# Shaping a minibinder for a PIN domain protein

The target is a PIN domain-containing protein from Sphaerotilaceae, and the sequence shown may be one domain of it.

Target sequence: MKAPTNDAVDVILDTNVVLDWLVFRHASGLAIGEAIEAGRLRWIVSPAMQEELTDVLGRLLHLPTLMRWAERHAPASQEVARLAQPVAAPAALPYPERLRCTDPDDQCFIDLAVSRRTPWLITRDHALRRLARRARAFGVAVVTPEGWAAAQDTAA

Its binding site combines a hydrophobic patch, a cluster of aspartates and several arginines. The binder is a helical miniprotein of 71 residues.

Starting design: GLMDLLERGDSILVRLRAAPDRATALALLREALAIFEEGERRYEGSAILRDPDSPWGDQKRRVEERVRANR

Here is the predicted structure of the unmutated complex.
Amino acid sequence: MKAPTNDAVDVILDTNVVLDWLVFRHASGLAIGEAIEAGRLRWIVSPAMQEELTDVLGRLLHLPTLMRWAERHAPASQEVARLAQPVAAPAALPYPERLRCTDPDDQCFIDLAVSRRTPWLITRDHALRRLARRARAFGVAVVTPEGWAAAQDTAA
Amino acid sequence: GLMDLLERGDSILVRLRAAPDRATALALLREALAIFEEGERRYEGSAILRDPDSPWGDQKRRVEERVRANR
Repeated sequence: MKAPTNDAVDVILDTNVVLDWLVFRHASGLAIGEAIEAGRLRWIVSPAMQEELTDVLGRLLHLPTLMRWAERHAPASQEVARLAQPVAAPAALPYPERLRCTDPDDQCFIDLAVSRRTPWLITRDHALRRLARRARAFGVAVVTPEGWAAAQDTAA
Repeated sequence: GLMDLLERGDSILVRLRAAPDRATALALLREALAIFEEGERRYEGSAILRDPDSPWGDQKRRVEERVRANR
């Protein structure tokens, strides 16, 4: 496993982006995965995010619609263990620093991002994306996978 | 999230096969269409929503065929 470099940029991925990368193997997810493998991104996860990911990957083993991807359960779980960097759950954020997500299941992503001033939160979820403007006050860019990729192109 | 929506859609398709009458089938189809509307609104731009071979595309196709058959 290639460890992140001192130049690595912290990133938070919502669960659906991780699935696009590790399970469905979509190009936008694979591009993010390549940056993590190369040590350009440091993929951080809190305990709540780890619990959600374990639960969602487990659904590959028993939801009939997803049986086609069940063989991805073991390798995806191995990549999470290899590449995700566990971090402590964020301390409670006082008003006004806490940005409230309309979906309580997604609150953990924005809480971690704001608490750590994480440069990237990558998500397609509109509940998180609507927080993008306010998140900028904390140094957090809430972007789609394509938005992240476009930002890499202009930085070259 | 999106997995929850996929799970709900799968459940509706199972129940639709066992629906005892047309009124029950139509109610289930309305529920399925609402799930797809929620997914399109919330996850706009996701490759899964656009891929006809994805679980989402498969569920949506099956529901739309049943809607046409029940008009």

Each effect reported here is judged from a modelled interface, so structures and outcomes alike are computed, not measured.

In the binder's first helix, Met3 rests against target Leu19, Val56 and Leu66. Binder Asp4 and Glu7 form salt bridges with target Arg59, and binder Asp10 hydrogen-bonds to target Thr65. From the binder's second helix, Arg42 pairs with target Asp103, Asp106 and Asp125 and makes a backbone hydrogen bond to target His126.

Each variant changes the binder and is compared with the working design, meaning the best one so far.

## The charged contacts

Does changing aspartate 4 to proline, glutamate 7 to aspartate and arginine 42 to tyrosine undermine what the starting design does well? Yes, predicted binding weakens. All three original residues form salt bridges, and without them the model finds no reliable placement for the binder. Proline and tyrosine are uncharged and aspartate has less reach than glutamate, so lost charge pairing is a likely cause.

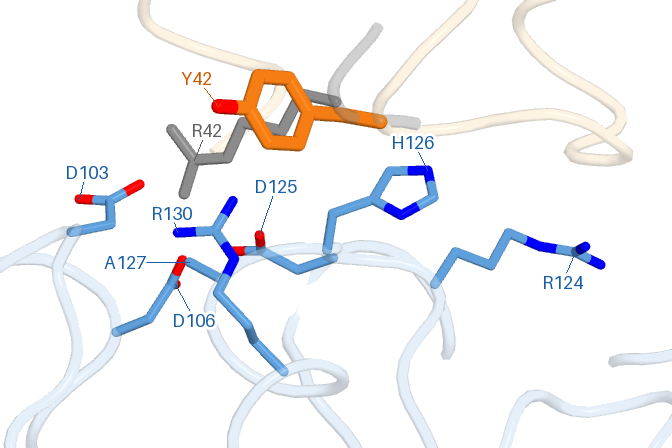
Binder arginine 42 to tyrosine, with the old side chain gray, the new one orange, and target residues including Asp103, Asp106 and Asp125 blue. Dashes in these pictures mark polar contacts in a single prediction; the text counts only contacts that most of the models share.

Would it hurt binding to change leucine 2 to glycine, arginine 42 to glutamate and tyrosine 43 to serine? Yes, binding is expected to suffer. Binder Leu2 only grazes target Asn16, while binder Tyr43 lies against target Asp125. The new contacts are uncertain, but a glutamate facing the target's aspartates would probably be repelled. The starting design stays.

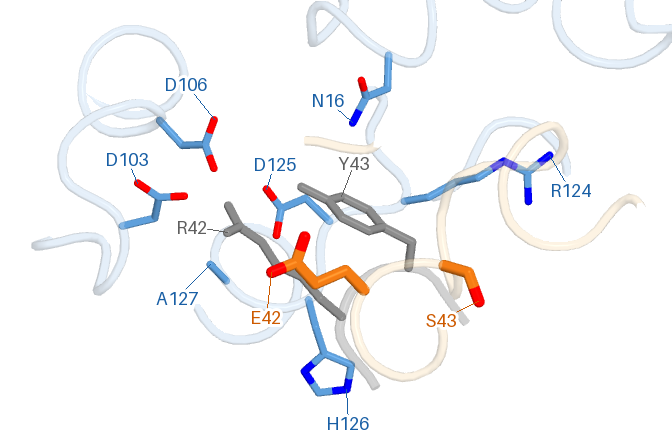
Binder arginine 42 to glutamate and tyrosine 43 to serine, overlaid on the earlier pose beside target Asp103, Asp106 and Asp125.

## The loop and the interface edge

Is changing serine 46 to alanine, arginine 50 to glutamate and glycine 57 to isoleucine neutral for binding? No, it is predicted to be beneficial. Binder loop position 46 brushes target Arg124 both before and after. Neither position 50 in that loop nor position 57 in the third helix holds a lasting target contact in either form, so the contacts do not explain the gain. All three changes enter the working design.

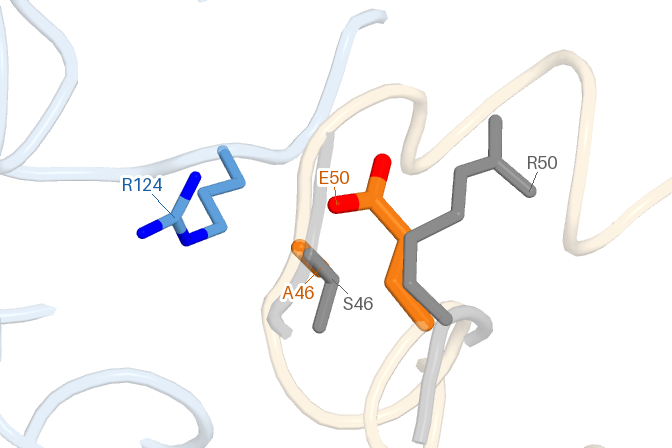
Binder serine 46 to alanine and arginine 50 to glutamate, shown with target Arg124.

## The helical faces

How does changing leucine 2 to histidine, aspartate 10 to valine and proline 55 to phenylalanine look for binding? Very poor: modelled binding deteriorates sharply. In the working design, Leu2 contacts target Asn16, and binder Asp10 hydrogen-bonds to the side chain and backbone of target Thr65. Binder Pro55, in the third helix, nestles among target Phe24, Thr65, Leu66 and Trp69. No dependable complex emerges, perhaps because valine's side chain cannot hydrogen-bond or because phenylalanine crowds the proline's niche.

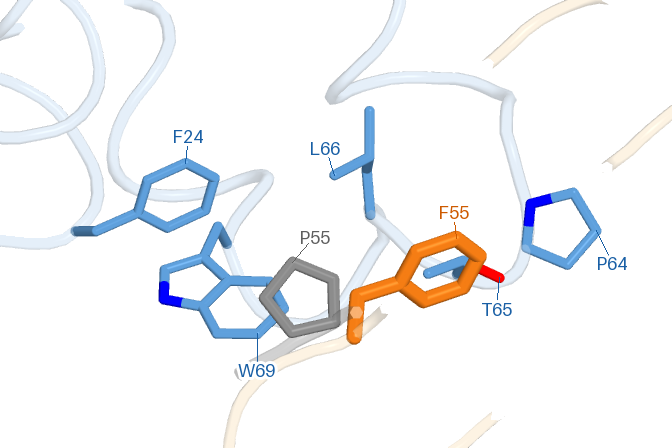
Binder proline 55 to phenylalanine, overlaid on the earlier pose among target Phe24, Thr65, Leu66 and Trp69.

Does changing methionine 3 to tryptophan and arginine 42 to tyrosine compromise binding relative to the working design? Yes, severely, according to the prediction. The methionine occupies the target's hydrophobic patch, here including Phe24, and the arginine engages its acidic cluster. With both replaced, the binder's position is unresolved. Tryptophan may be too bulky, but the missing charge could be explanation enough.

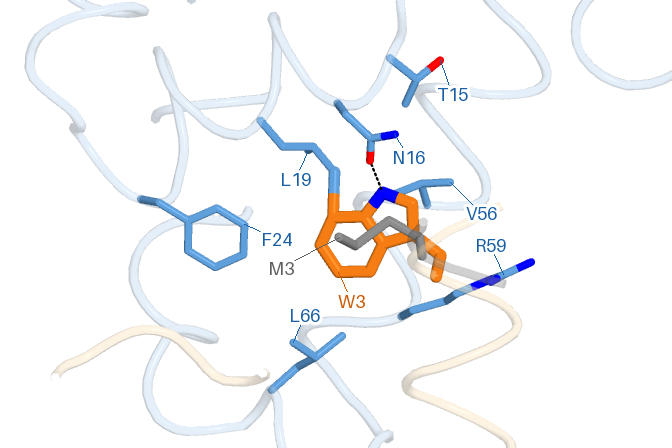
Binder methionine 3 to tryptophan beside target Leu19, Phe24, Val56 and Leu66.

Does changing leucine 2 to tyrosine, arginine 42 to alanine and tyrosine 43 to alanine undercut the working design? Yes, computed binding falls a long way. The leucine meets target Asn16, and the other two residues lean on target Asp125. The variant cannot be placed with confidence; the two alanines probably strip both charge and contact surface from the binder's second helix.

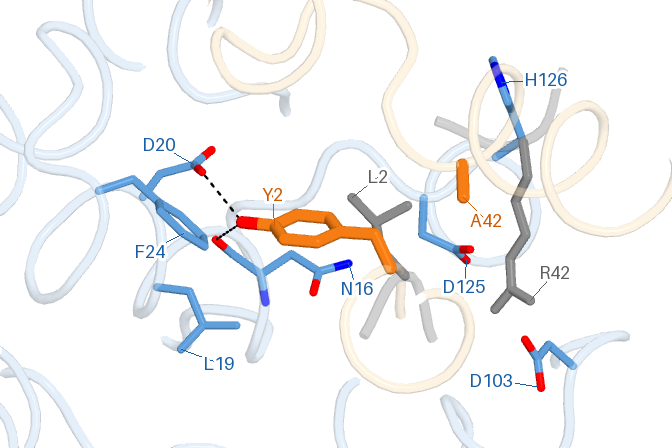
Binder arginine 42 to alanine and leucine 2 to tyrosine, with target Asn16, Asp103 and Asp125.

Is there any harm in changing aspartate 4 to serine, glutamate 7 to methionine and arginine 42 to lysine? Yes, predicted binding suffers greatly. Both acidic partners of target Arg59 disappear, and no clear bound arrangement remains. Lysine keeps a positive charge, though it may not span the target's aspartates as arginine's broad guanidinium group does.

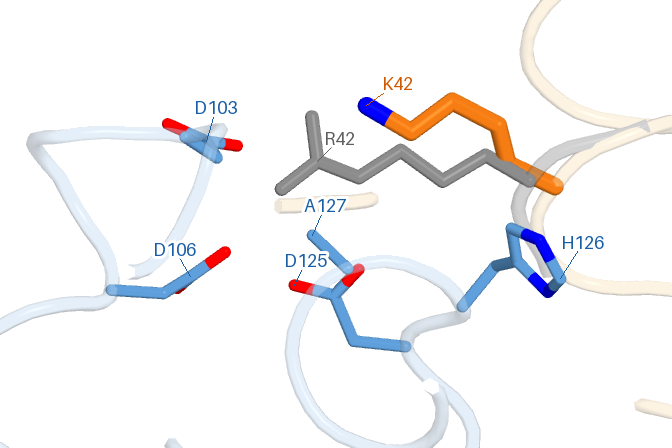
Binder arginine 42 to lysine beside target Asp103, Asp106 and Asp125.

Is binding indifferent to changing leucine 6 to proline, glutamate 7 to arginine and tyrosine 43 to alanine? No, the modelled effect is strongly detrimental. The leucine only skims target Thr65 and Leu66, the glutamate pairs with target Arg59 and touches Leu63, and the tyrosine meets target Asp125. The new geometry is uncertain, but proline could distort the binder's first helix, and the incoming arginine would face a like charge.

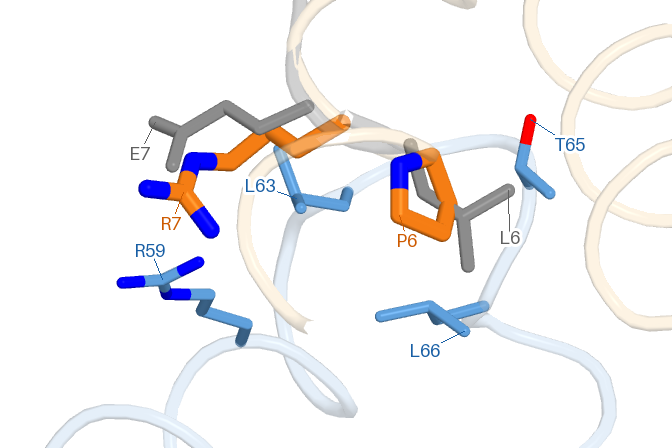
Binder glutamate 7 to arginine and leucine 6 to proline, overlaid on the earlier pose near target Arg59, Leu63, Thr65 and Leu66.

What is the outlook for changing arginine 42 to tyrosine, tyrosine 43 to arginine and serine 54 to alanine? Poor, with a large predicted loss of binding. The first two changes swap neighbours at the target's acidic cluster, while the loop serine has only a glancing contact with target Trp69. The variant has no convincing placement, which suggests that an arginine moved one position along cannot recover the original salt bridges.

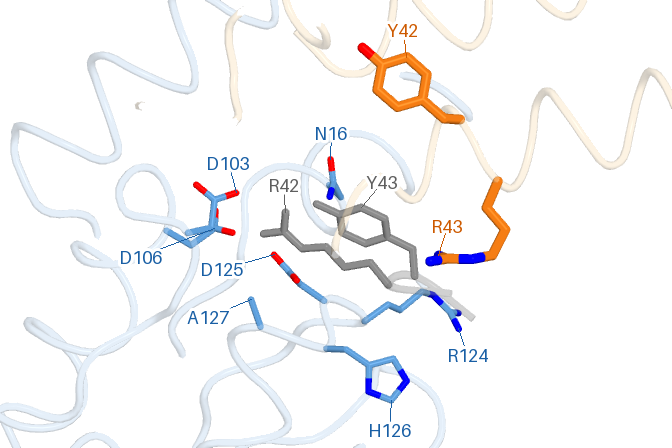
Binder arginine 42 to tyrosine and tyrosine 43 to arginine, overlaid on the earlier pose beside target Asp103, Asp106 and Asp125.

Does changing glycine 1 to aspartate and aspartate 10 to leucine compromise binding? Yes, it is computed to be weaker. The glycine lies at the fringe of target Asp103, and the original aspartate sits against target Pro64 while bonding to Thr65. The new contacts cannot be read reliably; charge repulsion at the binder's tip and lost hydrogen bonds are both plausible causes.

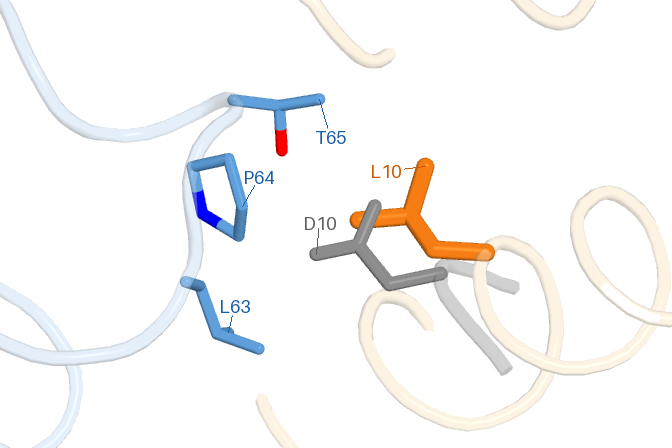
Binder aspartate 10 to leucine beside target Leu63, Pro64 and Thr65.

## The hydrophobic patch and its surroundings

Does changing methionine 3 to isoleucine, aspartate 4 to arginine and arginine 42 to alanine undermine the working design? Yes, expected binding declines. Binder Asp4 lies near the like-charged target Asp105, but it also pairs with target Arg59, so reversing its charge may trade one repulsion for another. The salt bridges to the acidic cluster are removed too. With no trustworthy pose, isoleucine's fit in the hydrophobic patch remains unknown.

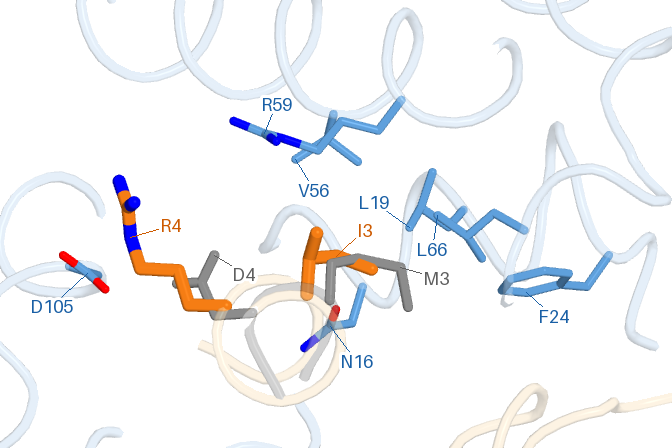
Binder methionine 3 to isoleucine and aspartate 4 to arginine, with target Leu19, Val56, Arg59 and Asp105.

Would changing methionine 3 to tyrosine and glutamate 44 to asparagine hurt binding? No, it is predicted to help. Binder Tyr3 keeps methionine's contacts with target Leu19, Phe24, Val56 and Leu66 and its backbone hydrogen bond to target Arg59, and it also reaches target Asn16. A ring with a polar tip plausibly suits a greasy patch with a polar rim.

In the binder's loop, position 44 shifts its faint contact from target His126 to Arg124, and binder Ala47 gains a backbone hydrogen bond to target Asp20. Either change could contribute, and both are carried forward.

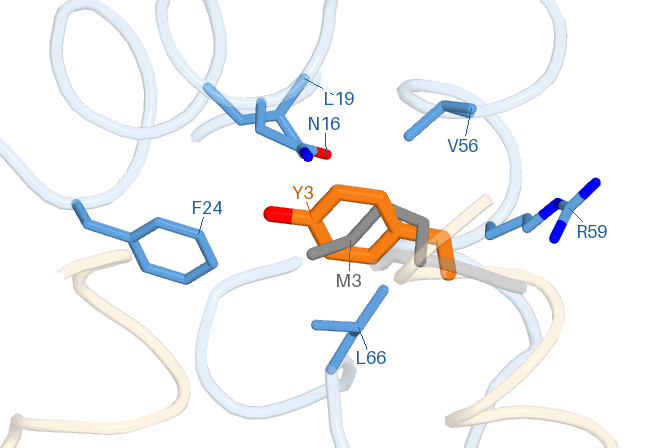
Binder methionine 3 to tyrosine among target Asn16, Leu19, Phe24, Val56 and Leu66.

Is changing serine 11 to aspartate, glycine 39 to alanine and aspartate 53 to glutamine neutral as far as binding goes? No, modelled binding improves. Binder positions 11 and 39 have no persistent target contact before or after, and binder loop position 53 keeps its backbone hydrogen bond to target Arg68. Elsewhere, binder Ile48 gains contact with target Leu66. Alanine may steady the second helix, but no single change can be credited. All three join the working design.

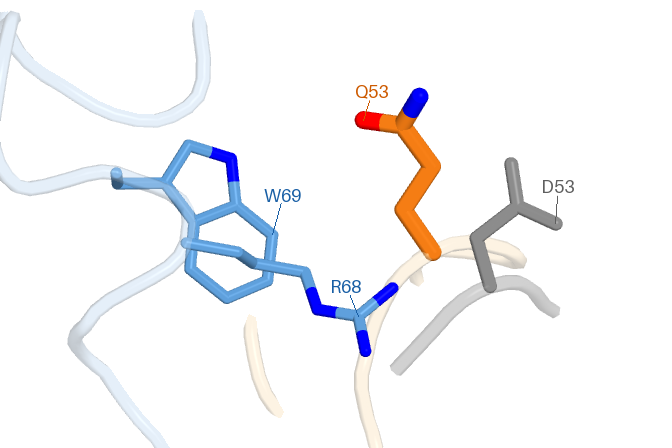
Binder aspartate 53 to glutamine beside target Arg68 and Trp69.

How does binding fare on changing tyrosine 3 to serine, arginine 42 to lysine and alanine 47 to lysine? Badly: the prediction is far weaker. The tyrosine covers the hydrophobic patch, the arginine bridges the aspartates, and the alanine tucks against target Asp20, Phe24 and His26. No firm placement is found. Serine probably leaves the patch underfilled, and either lysine may fit poorly.

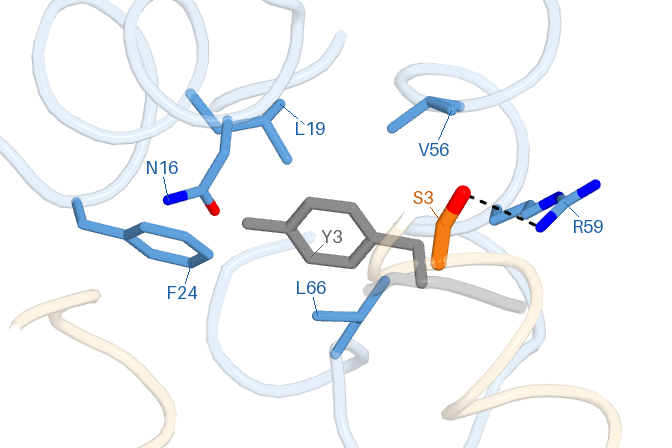
Binder tyrosine 3 to serine among target Asn16, Leu19, Val56 and Leu66.

## The acidic cluster

Does changing aspartate 4 to glutamate and arginine 42 to alanine compromise binding relative to the working design? Yes, the computed loss is large. Binder Glu4 loses the salt bridge to target Arg59 yet stays near target Asp105. Binder Ala42 keeps the backbone bond to target His126 but none of the aspartate contacts. New hydrogen bonds, from the binder's Gly1 backbone to target Asp105 and from binder Tyr43 to target Asp103, apparently cannot replace the lost charge pairs.

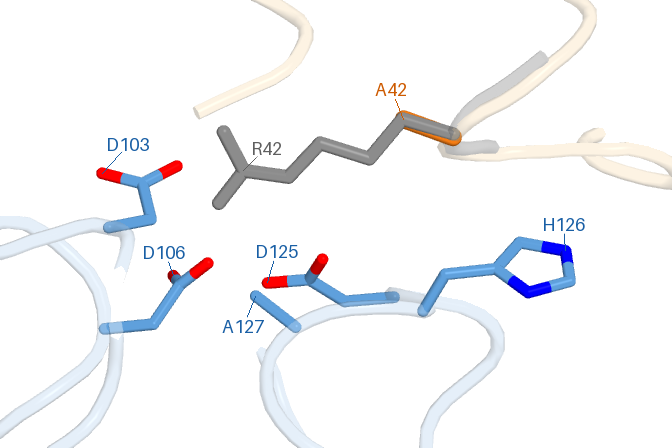
Binder arginine 42 to alanine beside target Asp103, Asp106, Asp125 and His126.

Does changing aspartate 10 to serine, arginine 42 to alanine and alanine 46 to proline erode what the working design does well? Yes, predicted binding drops steeply. The aspartate contacts target Leu63, Pro64 and Thr65, the arginine holds the acidic cluster, and the loop alanine lightly brushes target Asp20 and Arg124. The variant's pose is uncertain. Lost salt bridges probably matter, and serine's shorter reach or proline's rigidity may add to the cost.

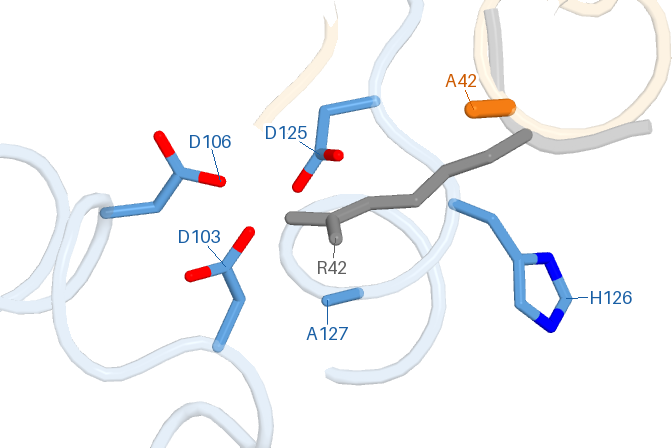
Binder arginine 42 to alanine, shown with target Asp103, Asp106 and Asp125.

## The whole interface

The best design overall carries methionine 3 to tyrosine, serine 11 to aspartate, glycine 39 to alanine, glutamate 44 to asparagine, serine 46 to alanine, arginine 50 to glutamate, aspartate 53 to glutamine and glycine 57 to isoleucine. Its interface is modelled with confidence, and its predicted binding is far better than the starting design's.

Final design: GLYDLLERGDDILVRLRAAPDRATALALLREALAIFEEAERRYNGAAILEDPQSPWIDQKRRVEERVRANR

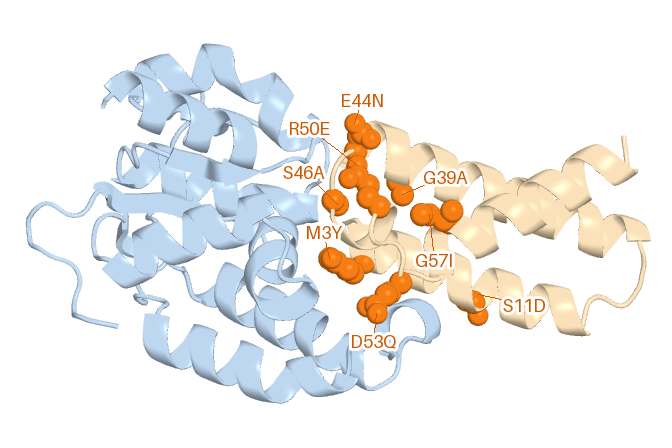
The final complex, with the target pale blue, the binder pale orange and side chains that differ from the start as orange spheres.

The predictions favor arginine at binder position 42, facing target Asp103, Asp106 and Asp125, with binder Tyr43 alongside. Every variant that replaces this arginine fares worse, even with lysine, although none changes it alone. On the binder's first helix, they favor tyrosine at position 3 for the hydrophobic patch, aspartate at 4 and glutamate at 7 for target Arg59, and aspartate at 10 for target Thr65.

In the favored design, the binder's small Ala47 fits against target Asp20, Phe24 and His26, while its nonpolar Ile48 and Pro55 gather around target Trp69. Positions with little direct contact also appear able to help.

Because the changes come in groups, the cautions are inferences. The predictions argue against removing or reversing the paired charges, putting a hydrophobic side chain at binder position 10, a very small one at 3 or a bulky one at 47 or 55, and introducing proline into the first helix.